User: The target is a MerR family transcriptional regulator from Streptomyces, possibly just one domain of it: MRIGELSQRTGVSARLLRYYEQQGLLGSERDGNGYRRYSMTAVERVHRIRELLDAGMTTEVIRTLLPCAQGGPGLLSCSRSVQVLDDQLARVEEQMAELERKKEALARLELRPA

The starting minibinder has 65 residues: MSKRERRKARYRQGYQEMRQVFRANPGLSMEEMFKHFKIFMAGDGEEVDEEEMLETFLEAVAEAQ

Predicted complex (target, then binder):
């Protein structure tokens, strides 16, 4: 399919799709007229890229995980995927704990009359 | 709408499209973020003014804080 159809099917702008390709996340070939052509699996690939970005993974990390992201939602249980997910979850849990401590500190503050 | 105003509106919209990438990469410096934004905006082959693009980019980053 051409980039316009991929954009329509995924809801991702053609400009952002070209950026994903430049970053090595999405592959394409050129047709006889020089237009980008994407396989039918490109829709799934774009969906996976967006899912992994939403989970807070960098574009570099996503590029290394995409071989483990084939064949459906989620990630195949490979050593790379397990390590990356564990690291990301630990980071998120630490951020949540820090925010909880800040919330408690604010709740203990008392306001005095001006 | 002037040619300059159309470019700035395009840059603002482009920033919104890139927000997910920037949120996923919080360790990028402002310089690194702008480098990627230039790559993104240049992909159309449309006219760009780097000074206006930088100005609009910095405004958008500040508004997102």
């Amino acid at each position: 399919m051409r980039i316009g159809e991929l954009s329509q099917r995924t809801g991702v702008s053609a400009r952002l799709l070209r950026y994903y390709e430049q970053q090595g996340l999405l592959g394409s070939e050129r047709d006889g007229n020089g237009y980008r052509r994407y396989s039918m699996t490109a829709v799934e690939r774009v969906h996976r890229i967006r899912e992994l970005l939403d989970a807070g993974m960098t574009t570099e990390v996503i590029r290394t995980l995409l071989p483990c992201a084939q064949g459906g939602p989620g990630l195949l249980s490979c050593s790379r995927s397990v390590q990356v997910l564990d690291d990301q979850l630990a980071r998120v849990e630490e951020q949540m704990a820090e925010l909880e401590r800040k919330k408690e500190a604010l709740a203990r503050l008392e306001l005095r009359p001006a | 709408m002037s040619k300059r105003e159309r470019r700035k509106a395009r840059y603002r919209q482009g920033y919104q499209e890139m927000r997910q990438v920037f949120r996923a990469n919080p360790g990028l410096s402002m310089e690194e973020m702008f480098k990627h934004f230039k790559i993104f905006m240049a992909g159309d082959g449309e006219e760009v003014d780097e000074e206006e693009m930088l100005e609009t980019f910095l405004e958008a980053v500040a508004e997102a804080q």

Which site are we looking at?

Reply: One stretch of the target contributes Ser13 in a loop and the helical Arg15, Leu16, Arg18, Tyr19, Tyr20, Gln22 and Gln23. Another contributes the helical Arg50, Leu53, Asp54 and Thr59, with Gly56, Met57 and Thr58 in a loop. Every structure and binding outcome here is computed rather than measured. The starting design, the current lead for now, has no reliably modelled position on the target.

User: Summarise what H36V+D44N does to binding.

Reply: It reduces predicted binding. In binder helix 2, the mutant gives up a polar ring and a negative charge. Neither it nor the starting design docks convincingly, so no contacts explain the drop.

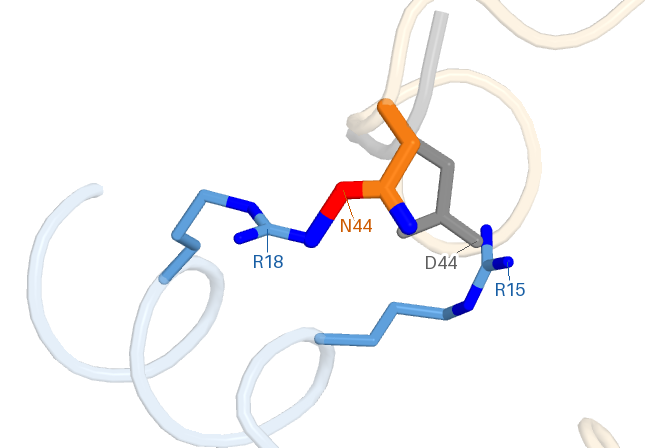
D44N near target Arg15 and Arg18, with the old side chain gray, the new one orange and target residues blue. Each close-up shows one of several predicted models, with close polar atoms joined by dashes; the discussion ignores those that don't recur across predictions.

User: Is M18S+F40R a gain or a loss?

Reply: A predicted loss. Hydrophobic residues in helices 1 and 2 become a small polar serine and a charged arginine. That leaves less nonpolar surface to bury, though with the pose still unsettled this is only a possible cause.

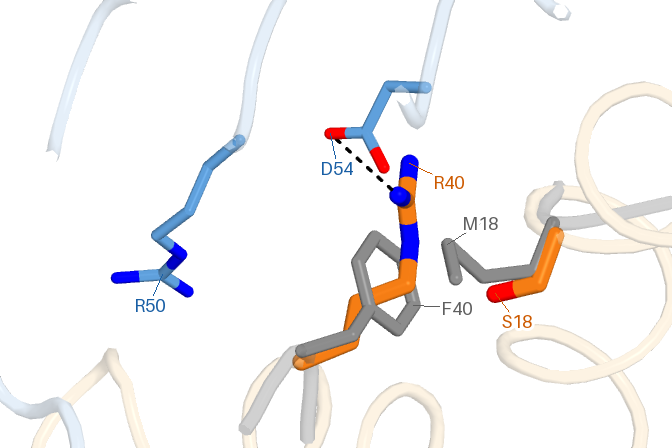
M18S+F40R with target Arg50 and Asp54, the old binder laid onto the new pose.

User: Would R10K+D44S make a stronger or weaker binder?

Reply: Neither; it is predicted to be comparable. Helix 1 keeps its positive charge and helix 2 loses a negative one. There is still no dependable pose, and the starting design stays.

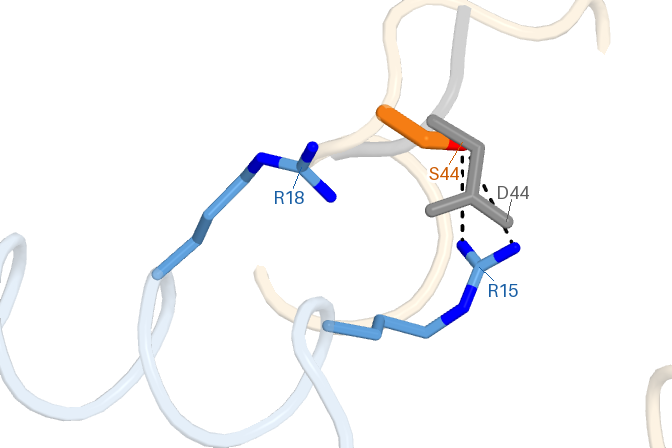
D44S near target Arg15 and Arg18.

User: Does V21W+M41D push affinity up or down?

Reply: Down, by prediction. Helix 1 takes on a bulky ring, and helix 2 trades a hydrophobic side chain for an acid. The placement remains too uncertain to blame either.

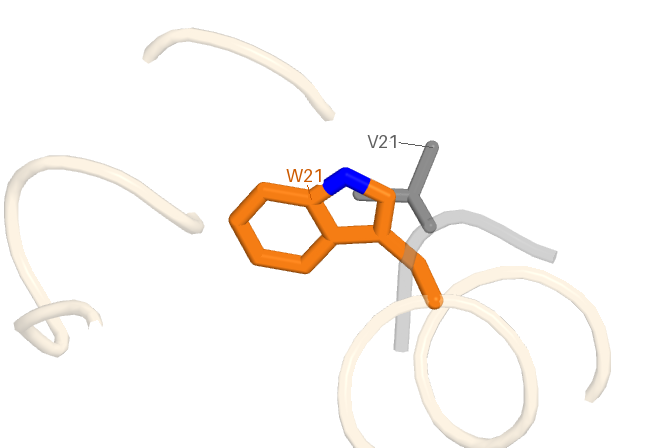
V21W, with the old binder laid onto the new pose and no target residue close enough to draw.

User: What is the binding consequence of A24L+G43D?

Reply: Reduced binding is expected. Two very small residues grow, one in helix 1 and one in helix 2. Crowding is conceivable, but there is no trustworthy interface in which to check.

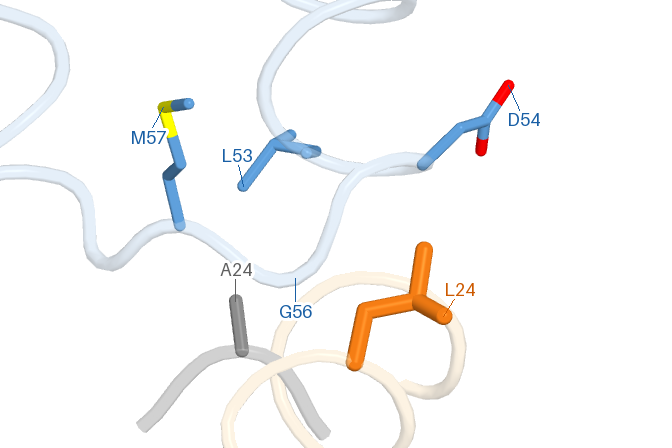
A24L beside target Leu53, Asp54, Gly56 and Met57.

User: Does A24E+H36A count as a gain or a loss?

Reply: Seemingly a loss, in the model. It adds an acid to helix 1 and removes the histidine ring from helix 2. Docking stays unresolved, so the reason is unclear and the starting design remains the current lead.

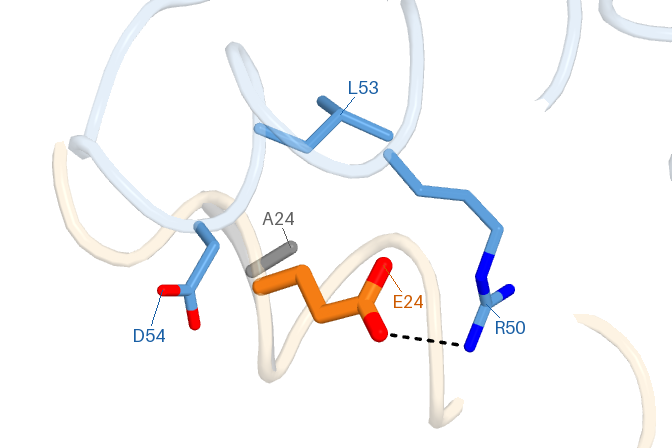
A24E with target Arg50, Leu53 and Asp54, the old binder laid onto the new pose.

User: With E17D+F40L, is the binder stronger or weaker?

Reply: Predicted to be far stronger, and it becomes the current lead. A well-defined pose appears where there was none. Binder Asp17, in helix 1, hydrogen-bonds to target Ser13 and forms a salt bridge with Arg15. Binder Leu40, in helix 2, nestles against target Arg15, Leu16 and Tyr19.

The shorter acid may hold its charge at a better distance, while leucine may fit that patch better than a rigid phenyl ring. The substitutions arrive together, so neither can take the credit alone.

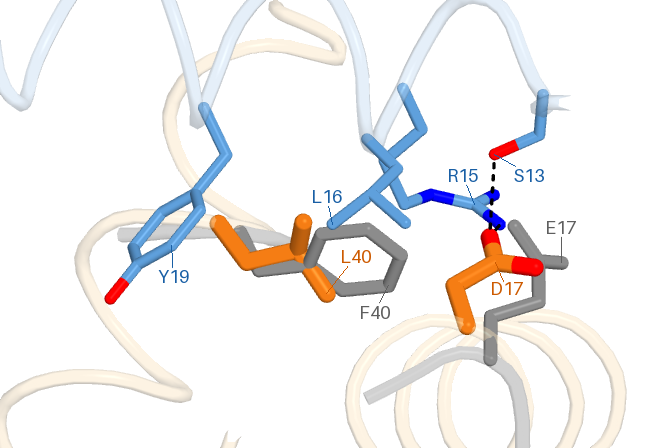
E17D+F40L with target Ser13, Arg15, Leu16 and Tyr19.

User: Which way does G14N+M18L move affinity?

Reply: Sharply down, in the prediction. In helix 1 of the current lead, Gly14 just grazes target Arg15 and Met18 rests against target Tyr19. The mutant has no settled pose. A side chain at position 14 may crowd the arginine, or branched leucine may follow the tyrosine ring less well than flexible methionine.

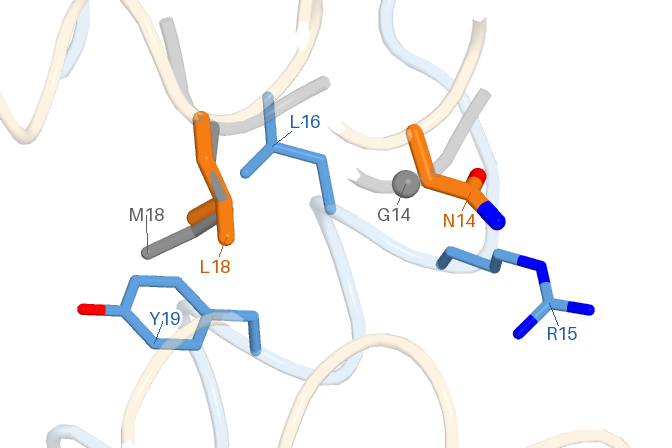
G14N+M18L with target Arg15, Leu16 and Tyr19.

User: Sum up the effect of G14K+A24S.

Reply: Greatly reduced predicted binding. Gly14's light touch on target Arg15 and Ala24's contact with target Gly56, both from helix 1, give way to an uncertain pose. Lysine could be repelled by the arginine, but both replacements of Gly14 add bulk, so lack of room is the simpler shared guess. Serine's hydroxyl may also suit a close nonpolar contact poorly.

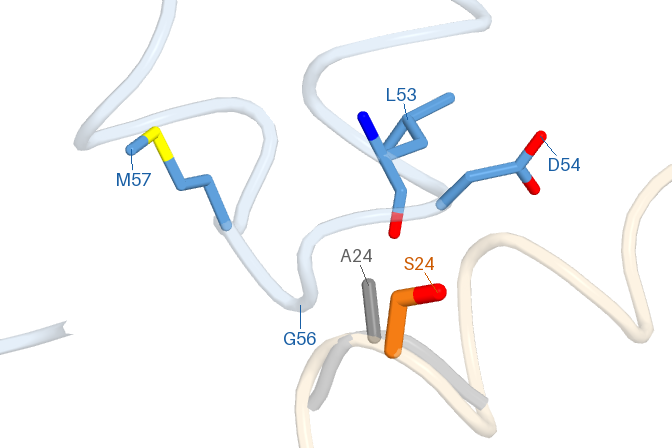
A24S with target Leu53, Asp54, Gly56 and Met57, the mutant laid onto the earlier design's pose.

User: Is D17Y+N25Q a gain or a loss?

Reply: A large predicted loss, with no reliable docking. Tyrosine cannot reproduce the salt bridge from binder Asp17 to target Arg15, and its bulk may disrupt the hydrogen bond to Ser13. Binder Asn25, in the loop after helix 1, lies against target Thr58, and the longer glutamine may fit differently there.

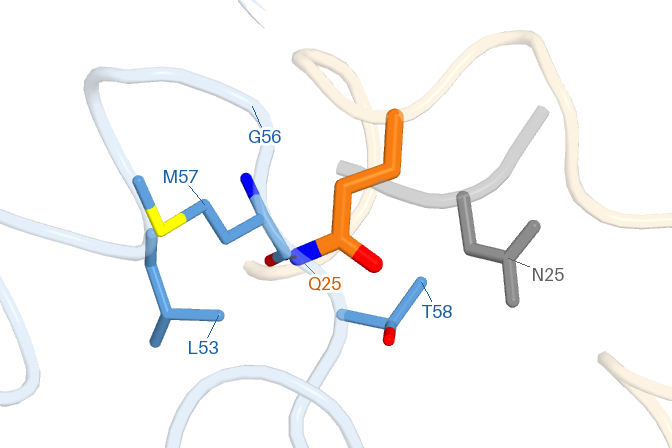
N25Q near target Leu53, Gly56, Met57 and Thr58.

User: Would you call H36Y+L40V stronger or weaker?

Reply: Much weaker, as modelled. Both positions lie in helix 2, where His36 hydrogen-bonds to target Tyr19 and Leu40 covers target Arg15, Leu16 and Tyr19. The mutant cannot be placed with confidence. Tyrosine may be too long to keep the hydrogen bond, and valine too short to fill leucine's place.

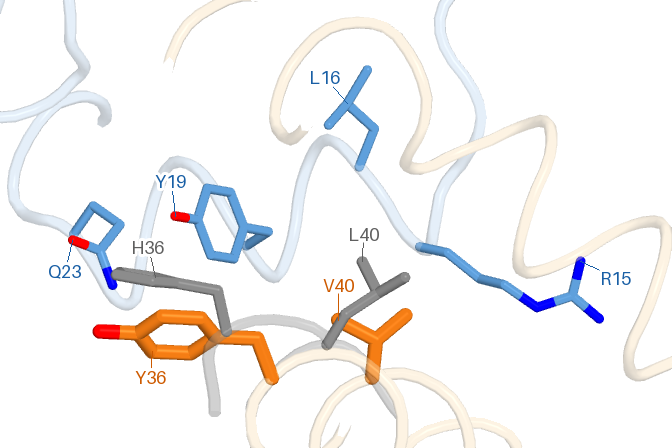
H36Y+L40V with target Arg15, Leu16, Tyr19 and Gln23.

User: Does D17N+I39F raise or lower affinity?

Reply: It lowers predicted affinity steeply, and the pose becomes uncertain. Asparagine keeps the size of binder Asp17 but lacks the charge for its salt bridge to target Arg15. In helix 2, Ile39 sits against target Tyr19 and Gln22, where phenylalanine may be too bulky. Either could be responsible, and the current lead remains E17D+F40L.

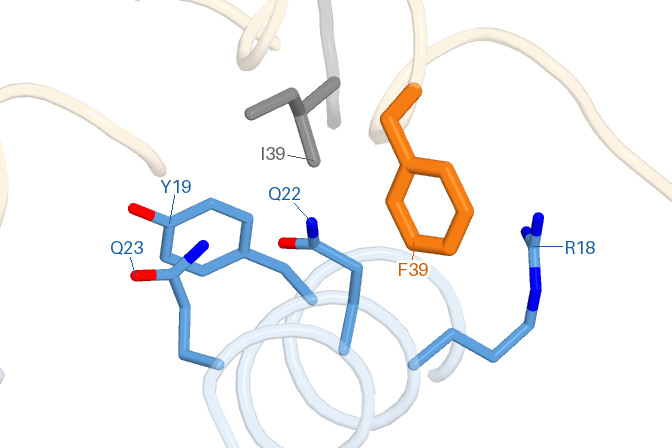
I39F with target Arg18, Tyr19, Gln22 and Gln23.

User: What does A9I+Q16E do to binding?

Reply: It enhances predicted binding, and both substitutions are carried forward. Neither helix 1 position touches the target consistently, before or after, and binder Gln20 even loses its hydrogen bond to target Arg50. The contacts do not explain the gain, which may come indirectly through the helix or the binder's overall charge.

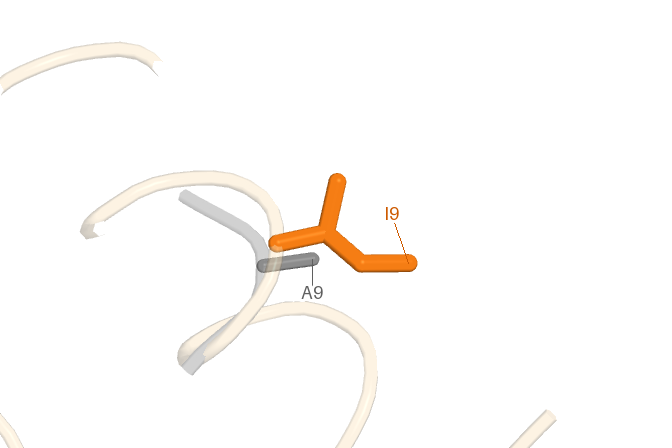
A9I, with no target residue close enough to draw.

User: Is N25H+L28W a gain or a loss?

Reply: A predicted gain, making this mutant the current lead. Both positions are in the loop after helix 1. Asn25 only leaned on target Thr58, whereas His25 lies against Thr58 and Thr59 and hydrogen-bonds to both the side chain and the backbone of Thr59. Trp28 brushes target Tyr19, while Leu28 had no lasting contact.

Elsewhere, binder Gln20 regains its bond to target Arg50, while binder Val21 and Ala24 lose contact with target Thr59 and Gly56, respectively. Histidine's flat, polar ring plausibly suits the threonines, but its share of the gain is not isolated.

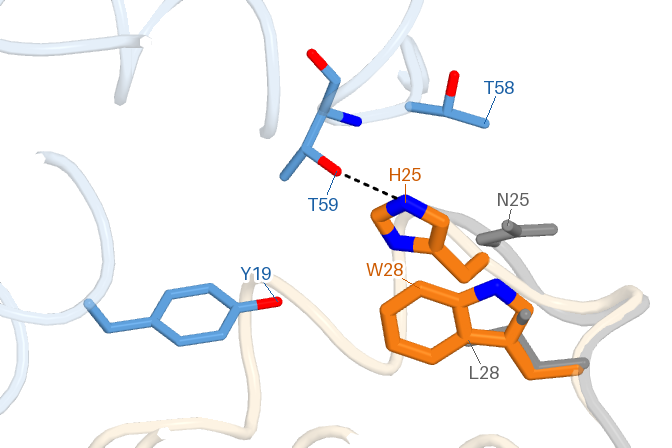
N25H+L28W with target Tyr19, Thr58 and Thr59.

User: If H25N+L54Y is made, is the result stronger or weaker?

Reply: Weaker, by prediction. Binder Asn25 keeps the hydrogen bonds to target Thr59 but loses the ring's snug contact with both threonines. Binder position 54, in helix 3, has no consistent target contact as either residue, while binder His36 gains some packing against target Tyr19. This suggests that His25 offers shape as well as hydrogen bonding, though an indirect cost of Tyr54 is possible.

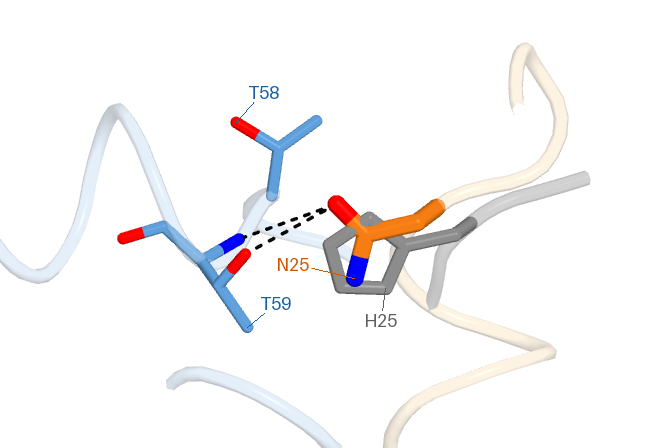
H25N with target Thr58 and Thr59.

User: Does A24F+L40R send affinity up or down?

Reply: Far down, in the model, with no dependable pose. In the current lead, Ala24 tucks against target Leu53, where a phenyl ring may not fit. Arginine at binder position 40 replaces leucine's nonpolar contact with target Arg15, Leu16 and Tyr19, and would bring a positive charge next to Arg15.

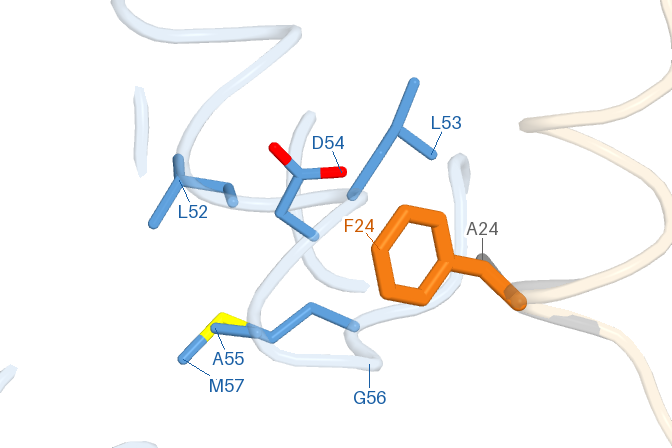
A24F with target Leu52 through Met57, the mutant laid onto the earlier design's pose.

User: Summarise the binding consequence of A24G+L40F.

Reply: Greatly reduced predicted binding, and the docking is again uncertain. Glycine removes the methyl group that meets target Leu53 and may loosen helix 1. Phenylalanine restores the starting residue at binder position 40, facing target Arg15, Leu16 and Tyr19. The result fits a preference for leucine there, although A24G could also account for it.

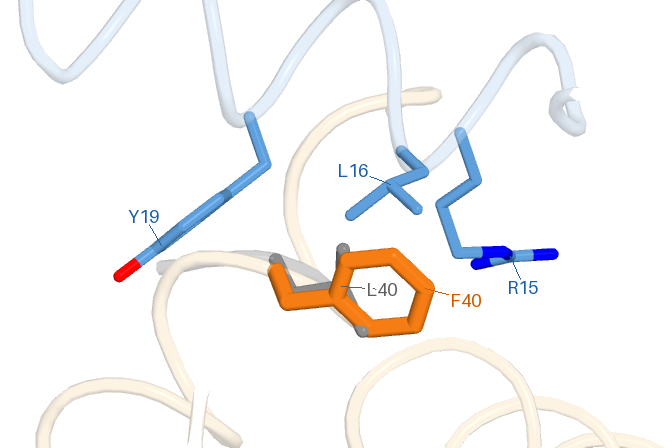
L40F with target Arg15, Leu16 and Tyr19.

User: Which design comes out best overall?

Reply: The one carrying A9I+Q16E+E17D+N25H+L28W+F40L, which has a confidently modelled interface and is predicted to bind far better than the start: MSKRERRKIRYRQGYEDMRQVFRAHPGWSMEEMFKHFKILMAGDGEEVDEEEMLETFLEAVAEAQ

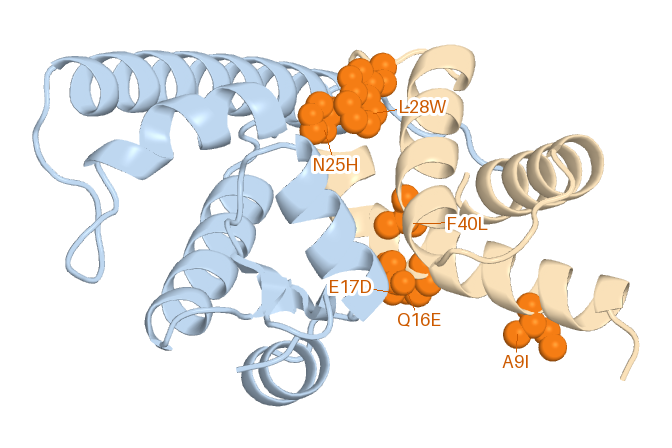
The whole final complex, with the target pale blue, the binder pale orange and side chains that differ from the start as orange spheres.

User: What does this target want from a binder?

Reply: The predictions favor acids around target Arg15. Binder Asp17 pairs with it and hydrogen-bonds to Ser13, while binder Asp44 forms salt bridges to Arg15 and Arg18. They also favor moderately sized hydrophobic side chains around target Tyr19, supplied by binder Met18, Val21, Ile39 and Leu40, with His36 adding a hydrogen bond.

On the other stretch, they favor small size and well-placed polar groups. Binder Gln20 hydrogen-bonds to target Arg50 and Asp54, Ala24 fits against target Leu53, and His25 both covers the threonines and bonds to Thr59.

They argue against adding bulk at binder position 14, removing the charge at 17, replacing Ala24, or putting valine, phenylalanine or arginine at 40. Every mutant changes two positions at once, so these preferences are inferences from recurring patterns.